The binder covered one face of a helix on its target, an ADF-H domain-containing protein from Mucoromycota, along with the loops on either side. The helix offered exposed alanine, methionine and leucine side chains next to a glutamate, while the loops formed a more polar rim.

Target sequence: MAGNLKGATSTCDIEPSLIEKIKEFRFQKFSTNNAAFVLKINKNSLKIEEDEVYDNISLEDLVEELPENTPRYIILSYELKHDDGRVNFPLLFIYWSPSTAKAELHMLYTSAKGDLQQKIDVMRDFEIREPESLSDEYLISQLR

The starting design was a helical minibinder of 94 residues: GEEEEYRRQRRLFELWERFFDNLQRLARGDVGPEERRRLAEEAKENLREIVALDPEKPKEGEDLREYGRRLAKEHEKDEEAKRYYRVVEEEVFQ

Folding the sequences together gives this model.
Amino acid sequence: MAGNLKGATSTCDIEPSLIEKIKEFRFQKFSTNNAAFVLKINKNSLKIEEDEVYDNISLEDLVEELPENTPRYIILSYELKHDDGRVNFPLLFIYWSPSTAKAELHMLYTSAKGDLQQKIDVMRDFEIREPESLSDEYLISQLR
Amino acid sequence: GEEEEYRRQRRLFELWERFFDNLQRLARGDVGPEERRRLAEEAKENLREIVALDPEKPKEGEDLREYGRRLAKEHEKDEEAKRYYRVVEEEVFQ
Repeated sequence: MAGNLKGATSTCDIEPSLIEKIKEFRFQKFSTNNAAFVLKINKNSLKIEEDEVYDNISLEDLVEELPENTPRYIILSYELKHDDGRVNFPLLFIYWSPSTAKAELHMLYTSAKGDLQQKIDVMRDFEIREPESLSDEYLISQLR
Repeated sequence: GEEEEYRRQRRLFELWERFFDNLQRLARGDVGPEERRRLAEEAKENLREIVALDPEKPKEGEDLREYGRRLAKEHEKDEEAKRYYRVVEEEVFQ
């Protein structure tokens, strides 16, 4: 009745059907290379929308597909190869926030990030401001 | 409801756009003293309204000036934008 959630003042809506599609992506079994579910905020509707879904893509190719001057959220199934030969696919939240993006877009995406992460239950996040930082070297160093 | 939350989010986005537009115009320095004073006052009012609509965004103990400086620093994307911090410090909150 009185007020919604305290602190839930800067969120962007997301259709339940998109949340379900993201959950389906989370539970897919991947056997080769990375997969990425890219999301954007529609500035006119202030809704989080699907941008593109990639299967079997390298980080290098993913970076080439991402916009140079506009933020995105990326749910990344990352192919992590261990020294002992094991391979697993941790699910990561990549906040693509290039330093060249308009300040108000950075504000919008930053404000909506936390609520989105809770709704899709992907809490391990990495903010990427420079394209070069989205690399196997960096992610491996953070995942150990 | 949903409609009220949408209007609030829309207003916040518009205020963010205006705030950074005002900082950019001040940073370029291609307007006269009277216009500079008006832009500075507008930027301060933008920030005041932003905090009113989203009072949890400033960190604990962070006043309006400190919040504005932090926003400016977080968006230093080129040589012009590097002046936003000084504009907030010296013109918006002088």

All structures and all gains or losses in binding came from computation, and none was checked by experiment. Each variant was built on, and compared with, the best design up to that point, called the parent.

The first variant changed binder glutamine 9 to valine, glutamate 17 to lysine and aspartate 54 to serine. In the first helix, Gln9 had rested on target Ser10 and Thr11, and Glu17 on target Glu104, while the loop residue Asp54 hydrogen-bonded to target Ser10. The predicted effect was strongly negative, and no reliable complex emerged. Losing polar partners for the target's loop may have outweighed any benefit of a lysine near its glutamate.

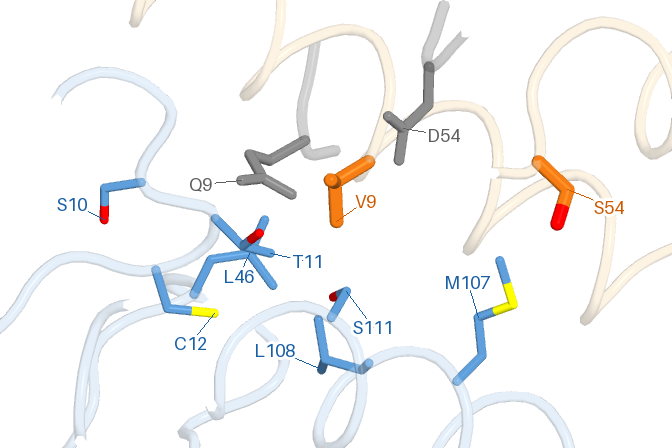
Glutamine 9 to valine and aspartate 54 to serine near target Ser10 and Thr11, with old side chains in gray, new ones in orange and target residues in blue. Here and below, any dashes link polar atoms that lie close in one sampled model; the text goes by what most predictions agree on, which may be fewer bonds.

Glutamate 5 to arginine altered a first-helix residue that had only grazed target Ala8 and Thr11. This variant outperformed the starting design in silico and became the parent. Arg5 formed a salt bridge with target Asp13, suggesting that a long, positive side chain suited this acidic part of the rim better than a negative one.

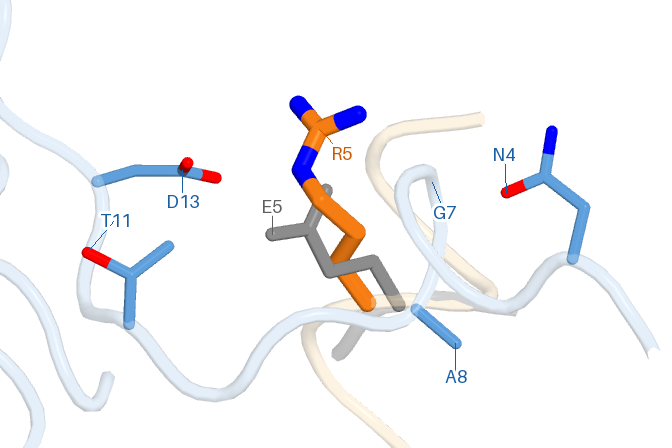
Glutamate 5 to arginine, with target Ala8, Thr11 and Asp13.

Proline 55 to isoleucine replaced a binder loop residue that had no lasting contact with the target. It was predicted to be severely damaging, and the binder could not be placed with confidence. Proline restricts the backbone, so its removal may have unsettled the loop in this parent, although the contacts offered no explanation.

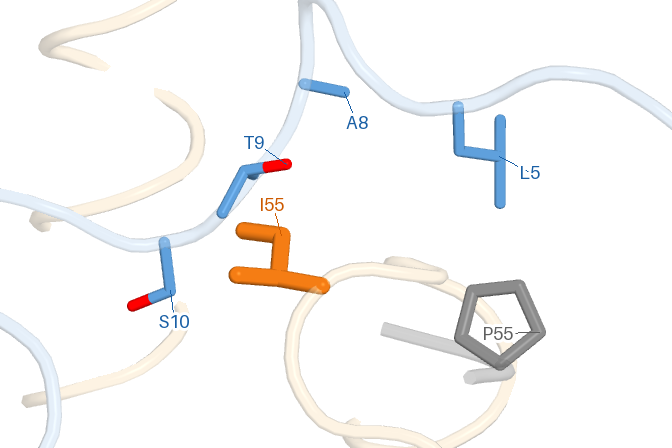
Proline 55 to isoleucine, overlaid on the parent's pose near target Ala8, Thr9 and Ser10.

Glutamate 17 to valine changed the binder residue that lay against target Glu104, acid beside acid. The substitution was predicted to be beneficial and joined Arg5 in the new parent. Val17 still touched Glu104, so the likely gain came from removing charge repulsion while keeping the packing.

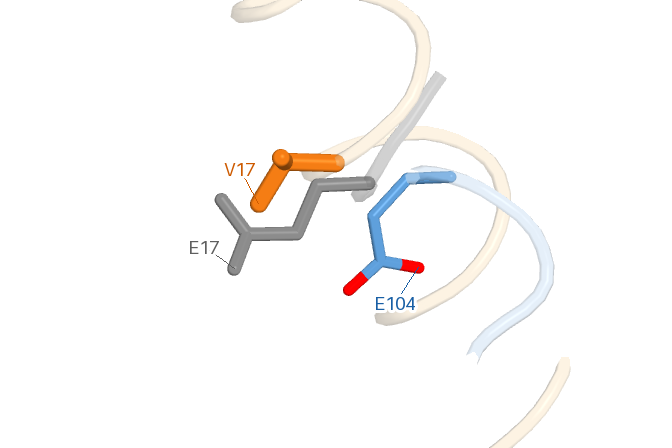
Glutamate 17 to valine beside target Glu104.

In the loop after the binder's third helix, glutamate 76 to tyrosine replaced a residue that had brushed target Arg129. The variant came out far behind in the prediction. Tyr76 found no steady partner, and the binder shifted, with its Gln9 rearranging its hydrogen bonds and its Arg8 losing packing against target Ala8. In this setting, the ring apparently disturbed the fit without adding a contact of its own.

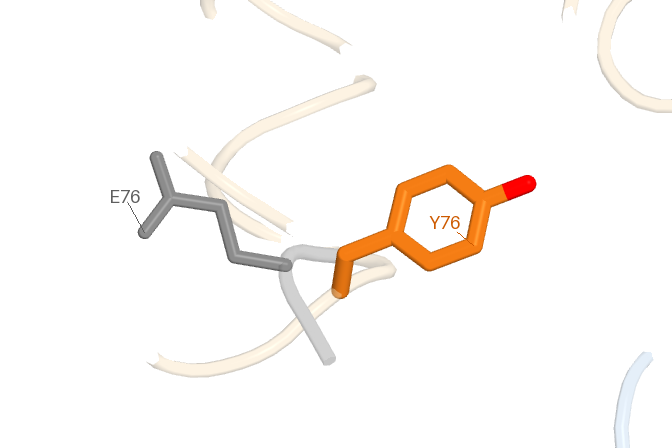
Glutamate 76 to tyrosine, with the parent superimposed on the variant's pose.

Arginine 8 to proline, leucine 71 to glutamate and lysine 77 to alanine were tested together. Arg8 had hydrogen-bonded to the backbone of target Ala8, Leu71 had leaned on target Met107, and Lys77 on target Ser99. The set was predicted to be highly deleterious. Pro8 hardly reached the target and Glu71 put a charge against the methionine, although Ala77 gained a backbone hydrogen bond with target Thr100. A proline within a helix and a carboxylate on a nonpolar patch were both plausible costs.

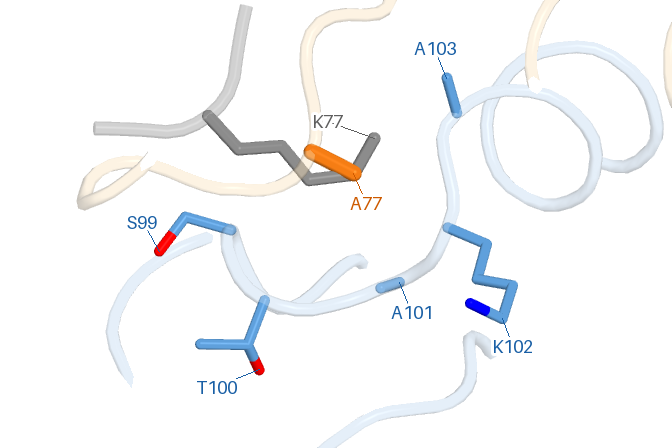
Lysine 77 to alanine near target Ser99, Thr100 and Ala101, with the parent superimposed on the variant's pose.

Glutamine 24 to glutamate added a charge at a first-helix position that did not regularly touch the target. It underperformed the parent by a wide margin in silico. Glu24 made no steady contact either, and the hydrogen bond from binder Gln9 to target Ser10 disappeared. Nothing at the substituted site explained so large an effect.

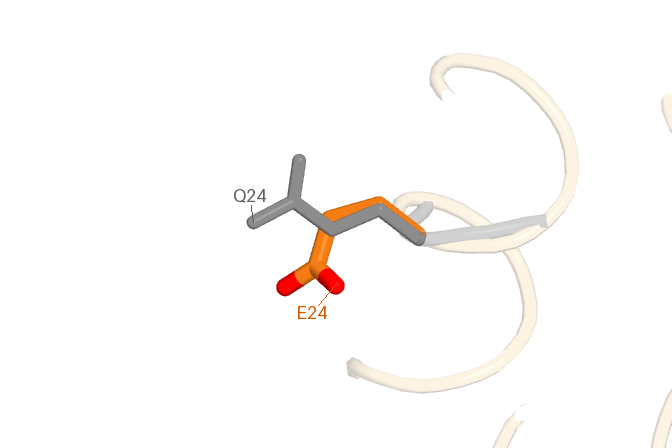
Glutamine 24 to glutamate, with the parent aligned to the variant's pose.

Tyrosine 6 to arginine came next. Binder Tyr6 had touched target Leu46 in the starting design but had no consistent partner in this parent. The predicted effect was sharply negative, even though Arg6 formed a salt bridge with target Asp13 and a hydrogen bond to the backbone of target Ser45. It also approached the positive charge of target Lys47, and that repulsion, or the loss of the aromatic ring, may have cost more than the new bonds returned.

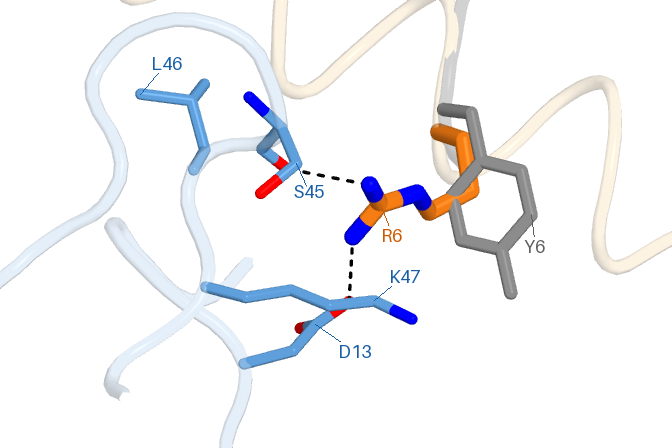
Tyrosine 6 to arginine among target Asp13, Ser45 and Lys47, with the parent aligned to the variant's pose.

Another first-helix variant combined glutamate 4 to glutamine, arginine 5 to asparagine and phenylalanine 13 to valine. Neither Glu4 nor Arg5 held a steady contact in this parent's model, despite the salt bridge seen earlier, whereas Phe13 sat on target Glu104, Leu105 and Leu108. The combination was predicted to be very damaging and gave no dependable binding pose. Valine was probably too short to cover those leucines, though the other substitutions may have contributed.

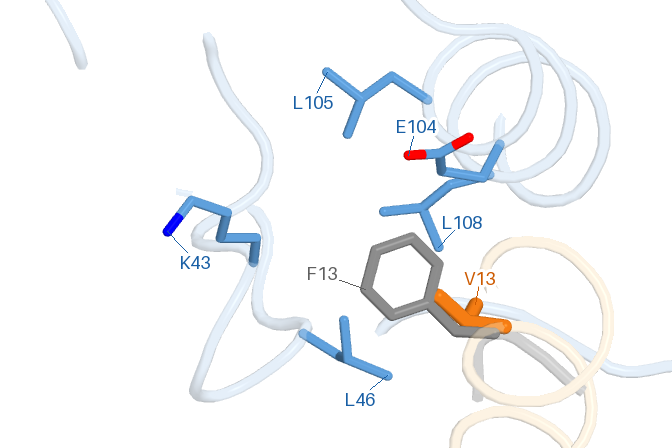
Phenylalanine 13 to valine, overlaid on the parent's pose near target Glu104, Leu105 and Leu108.

Arginine 5 to valine was then joined with tryptophan 16 to methionine and lysine 77 to serine. Arg5 had no regular partner, Trp16 spanned target Glu104, Met107, Leu108 and Ser111, and Lys77 met target Ser99. In the prediction this variant fell far behind, with its placement uncertain. One likely reason was that a thin, flexible methionine could not cover as much of the target helix as the broad indole ring.

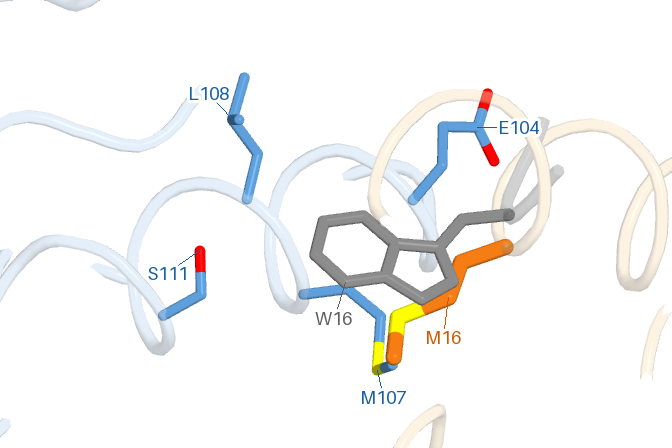
Tryptophan 16 to methionine, overlaid on the parent's pose near target Glu104, Met107, Leu108 and Ser111.

The next variant carried arginine 5 to lysine, glutamate 56 to aspartate and leucine 71 to proline. Of the old residues, only Leu71 was well engaged, against target Met107, while Glu56 skimmed target Lys6. These substitutions were predicted to be strongly deleterious, and no convincing complex was modelled. The first two preserved charge, so suspicion fell on the proline, which could have distorted the binder's third helix, but it was not tested alone.

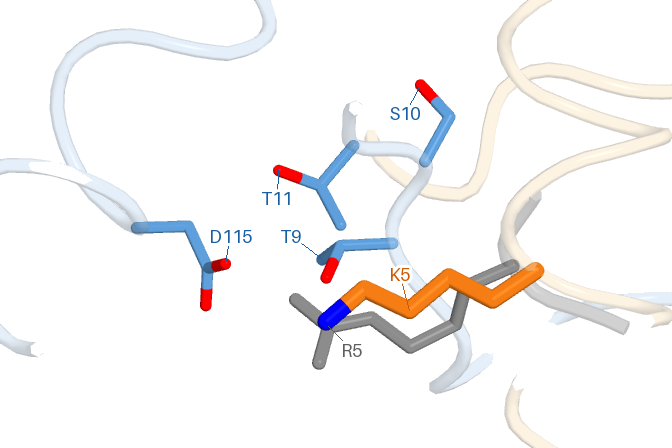
Arginine 5 to lysine, placed on the parent's pose near target Thr9, Ser10 and Thr11.

Phenylalanine 13 to lysine changed only the binder's ring over target Glu104, Leu105 and Leu108. The variant greatly underperformed in silico and had no well-defined pose. Although lysine could in principle pair with the glutamate, burying its charge against leucines would be costly. The position appeared to need a large hydrophobic group, consistent with the earlier valine variant.

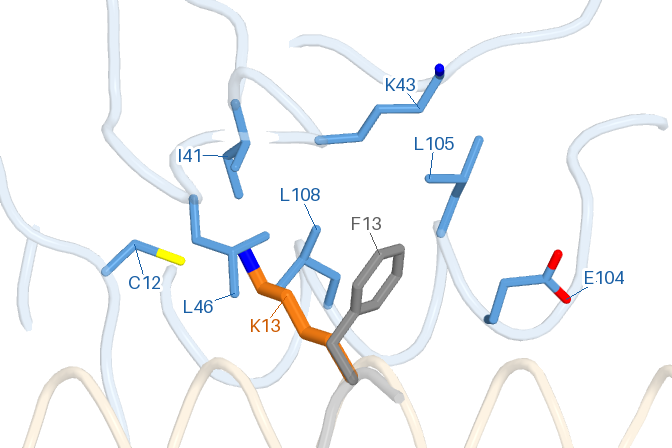
Phenylalanine 13 to lysine, placed on the parent's pose near target Lys43, Glu104, Leu105 and Leu108.

Tyrosine 6 to leucine put an aliphatic side chain where the parent's ring had no persistent target contact. The predicted effect was heavily negative, leaving the binder's position unresolved. Hydrophobicity alone seemed unable to replace tyrosine, for reasons the contacts did not reveal.

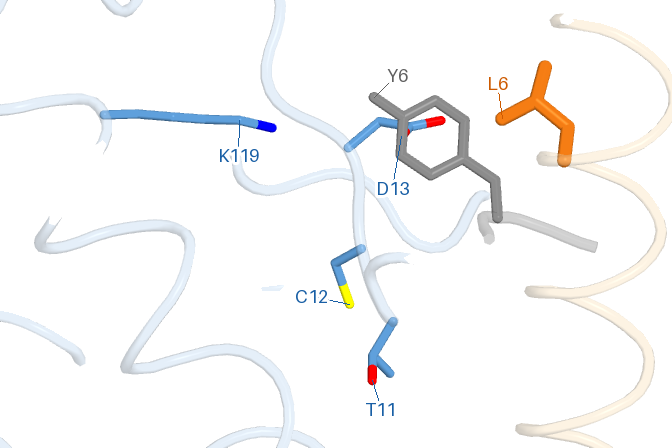
Tyrosine 6 to leucine, with target Thr11, Cys12 and Asp13.

Tyrosine 6 to histidine was tried with phenylalanine 20 to methionine and glutamate 74 to aspartate. Tyr6 lacked a steady partner, Phe20 lay over target Ala103 and Met107, and Glu74 just reached target Arg129. This variant also came out far behind in the prediction, without a trustworthy pose. Losing the flat ring at position 20 may have loosened the packing, but the change at the sensitive position 6 could have been enough.

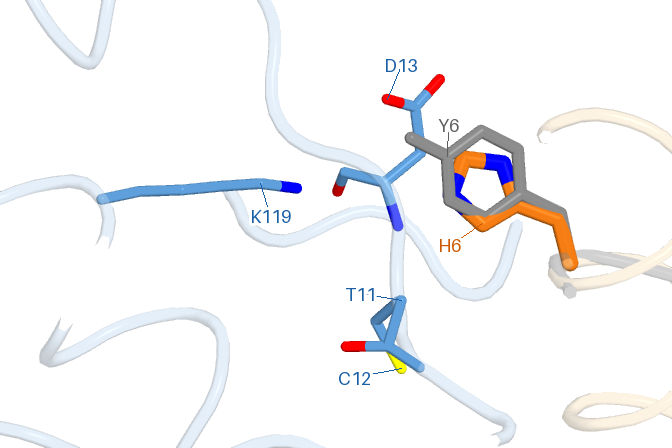
Tyrosine 6 to histidine, overlaid on the parent's pose near target Thr11, Cys12 and Asp13.

Arginine 10 to glutamate, leucine 47 to methionine and histidine 75 to leucine affected the binder's first, second and third helices. Arg10 had hydrogen-bonded to the backbone of target Asn44 and touched target Leu46, Leu47 had no regular contact, and His75 had nestled against target Ala103, His106 and Met107. The variant underperformed in silico. It bound in a different modelled pose, where Glu10 touched target Asn44 without the hydrogen bond, Met47 remained unengaged, and Leu75 met target Met107 and Thr110. Altering both ends of the interface may have favored a poorer alignment.

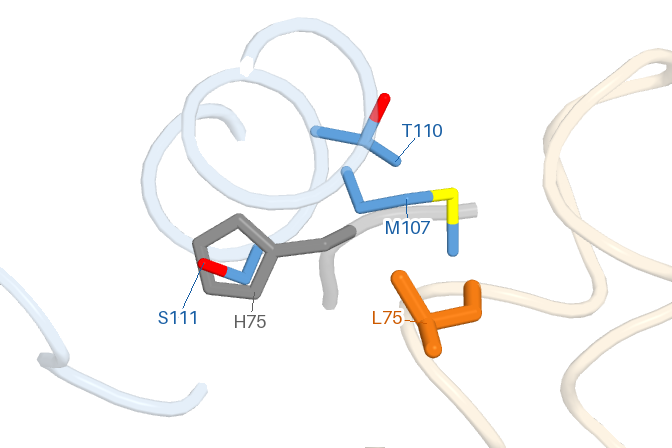
Histidine 75 to leucine near target Met107, Thr110 and Ser111, with the parent superimposed on the variant's pose.

Proline 55 to isoleucine, histidine 75 to alanine and glutamate 76 to tyrosine were then combined. Pro55 had lacked a steady partner, His75 had contacted target Ala103, His106 and Met107, and Glu76 had grazed target Arg129. The combination was predicted to be highly advantageous and became the parent. In a shifted pose, Ile55 lay against target Thr9 and Thr11, Ala75 against target Ala103 and Met107, and Tyr76 against target Ala103. Binder Leu12 reached target Thr11, and binder Gln9 now hydrogen-bonded to target Asp13 and the backbone of target Ser10.

Ile55 and Tyr76 had each been predicted to be very damaging alone. The small alanine may have let the binder settle where both could reach the target, but it was never tested separately, so the gain belonged to the three together.

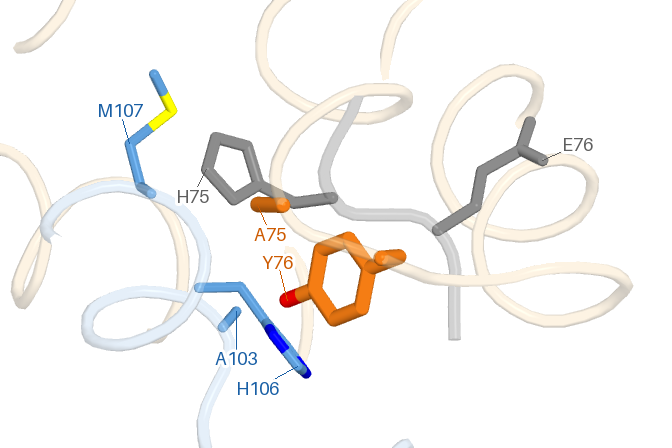
Histidine 75 to alanine and glutamate 76 to tyrosine near target Ala103, His106 and Met107, with the previous parent superimposed on the new pose.

This parent received tryptophan 16 to valine, phenylalanine 20 to tyrosine and glutamate 56 to threonine. Trp16 had covered target Met107, Leu108 and Ser111, Phe20 had covered target Ala103, Glu104 and Met107, and Glu56 had hydrogen-bonded to target Ser111. The predicted effect was large and negative. Val16 touched target Glu104 and Met107 only, Tyr20 lost the methionine, and Thr56 met it but lacked the hydrogen bond. Thinner coverage of the target helix was the likely cause.

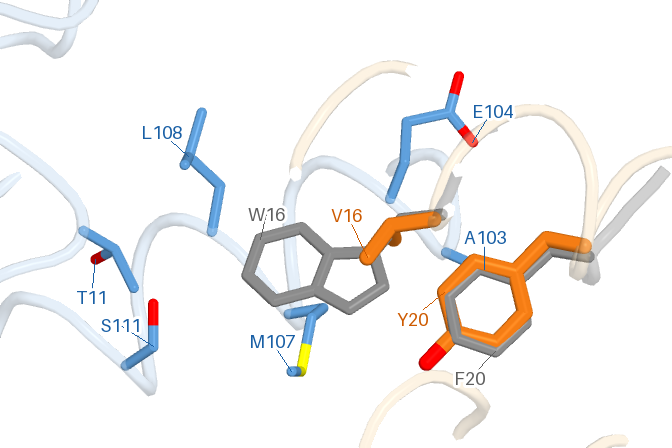
Tryptophan 16 to valine and phenylalanine 20 to tyrosine, with target Ala103, Glu104, Met107 and Leu108.

Glutamine 9 to tyrosine was combined with leucine 12 to threonine and glutamate 56 to tyrosine. Gln9 had hydrogen-bonded to target Ser10 and Asp13, Leu12 had touched target Thr11, and Glu56 had bonded to target Ser111. The prediction put the variant far behind its parent. Tyr9 bonded to the backbone of target Thr11 and reached target Leu46 and Leu108, Tyr56 lay on target Met107 and Ser111, and Thr12 lost contact. The added aromatic packing apparently did not repay the loss of the original hydrogen bonds and the leucine.

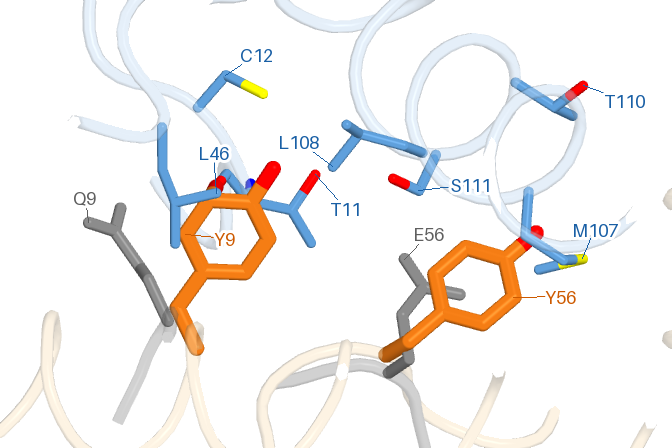
Glutamine 9 to tyrosine and glutamate 56 to tyrosine, with target Thr11, Leu46, Met107 and Ser111.

The best design overall carried glutamate 5 to arginine, glutamate 17 to valine, proline 55 to isoleucine, histidine 75 to alanine and glutamate 76 to tyrosine. It far outperformed the starting design in silico, and its interface was modelled with confidence.

Final sequence: GEEERYRRQRRLFELWVRFFDNLQRLARGDVGPEERRRLAEEAKENLREIVALDIEKPKEGEDLREYGRRLAKEAYKDEEAKRYYRVVEEEVFQ

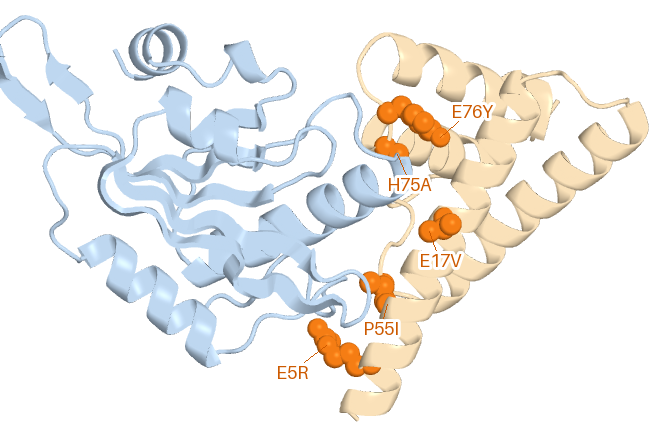
The final complex, with the target in pale blue, the binder in pale orange and side chains that differ from the start as orange spheres.

Against this target, the predictions favored large aromatic side chains along the binder's first helix, with Phe13, Trp16 and Phe20 covering the target helix from Ala103 to Ser111. The evidence was clearest for Phe13, the only one of these changed alone. Binder position 17 did better with a neutral valine beside target Glu104, and position 5 with an arginine near target Asp13. On the rim, the preferred binder kept Tyr6 and Gln9 hydrogen-bonded to target loops, Glu56 bonded to target Ser111, and Lys77 and Asp78 paired with target Glu127 and Arg129, respectively. Binder Leu71 added nonpolar packing on target Met107, and Ile55, Ala75 and Tyr76 were favored as a set.

The predictions disfavored variants that shrank or charged the aromatic core, kept an acid beside target Glu104, or put proline into a binder helix. They also weighed against replacing binder Tyr6, making position 24 acidic, or introducing Ile55 or Tyr76 alone.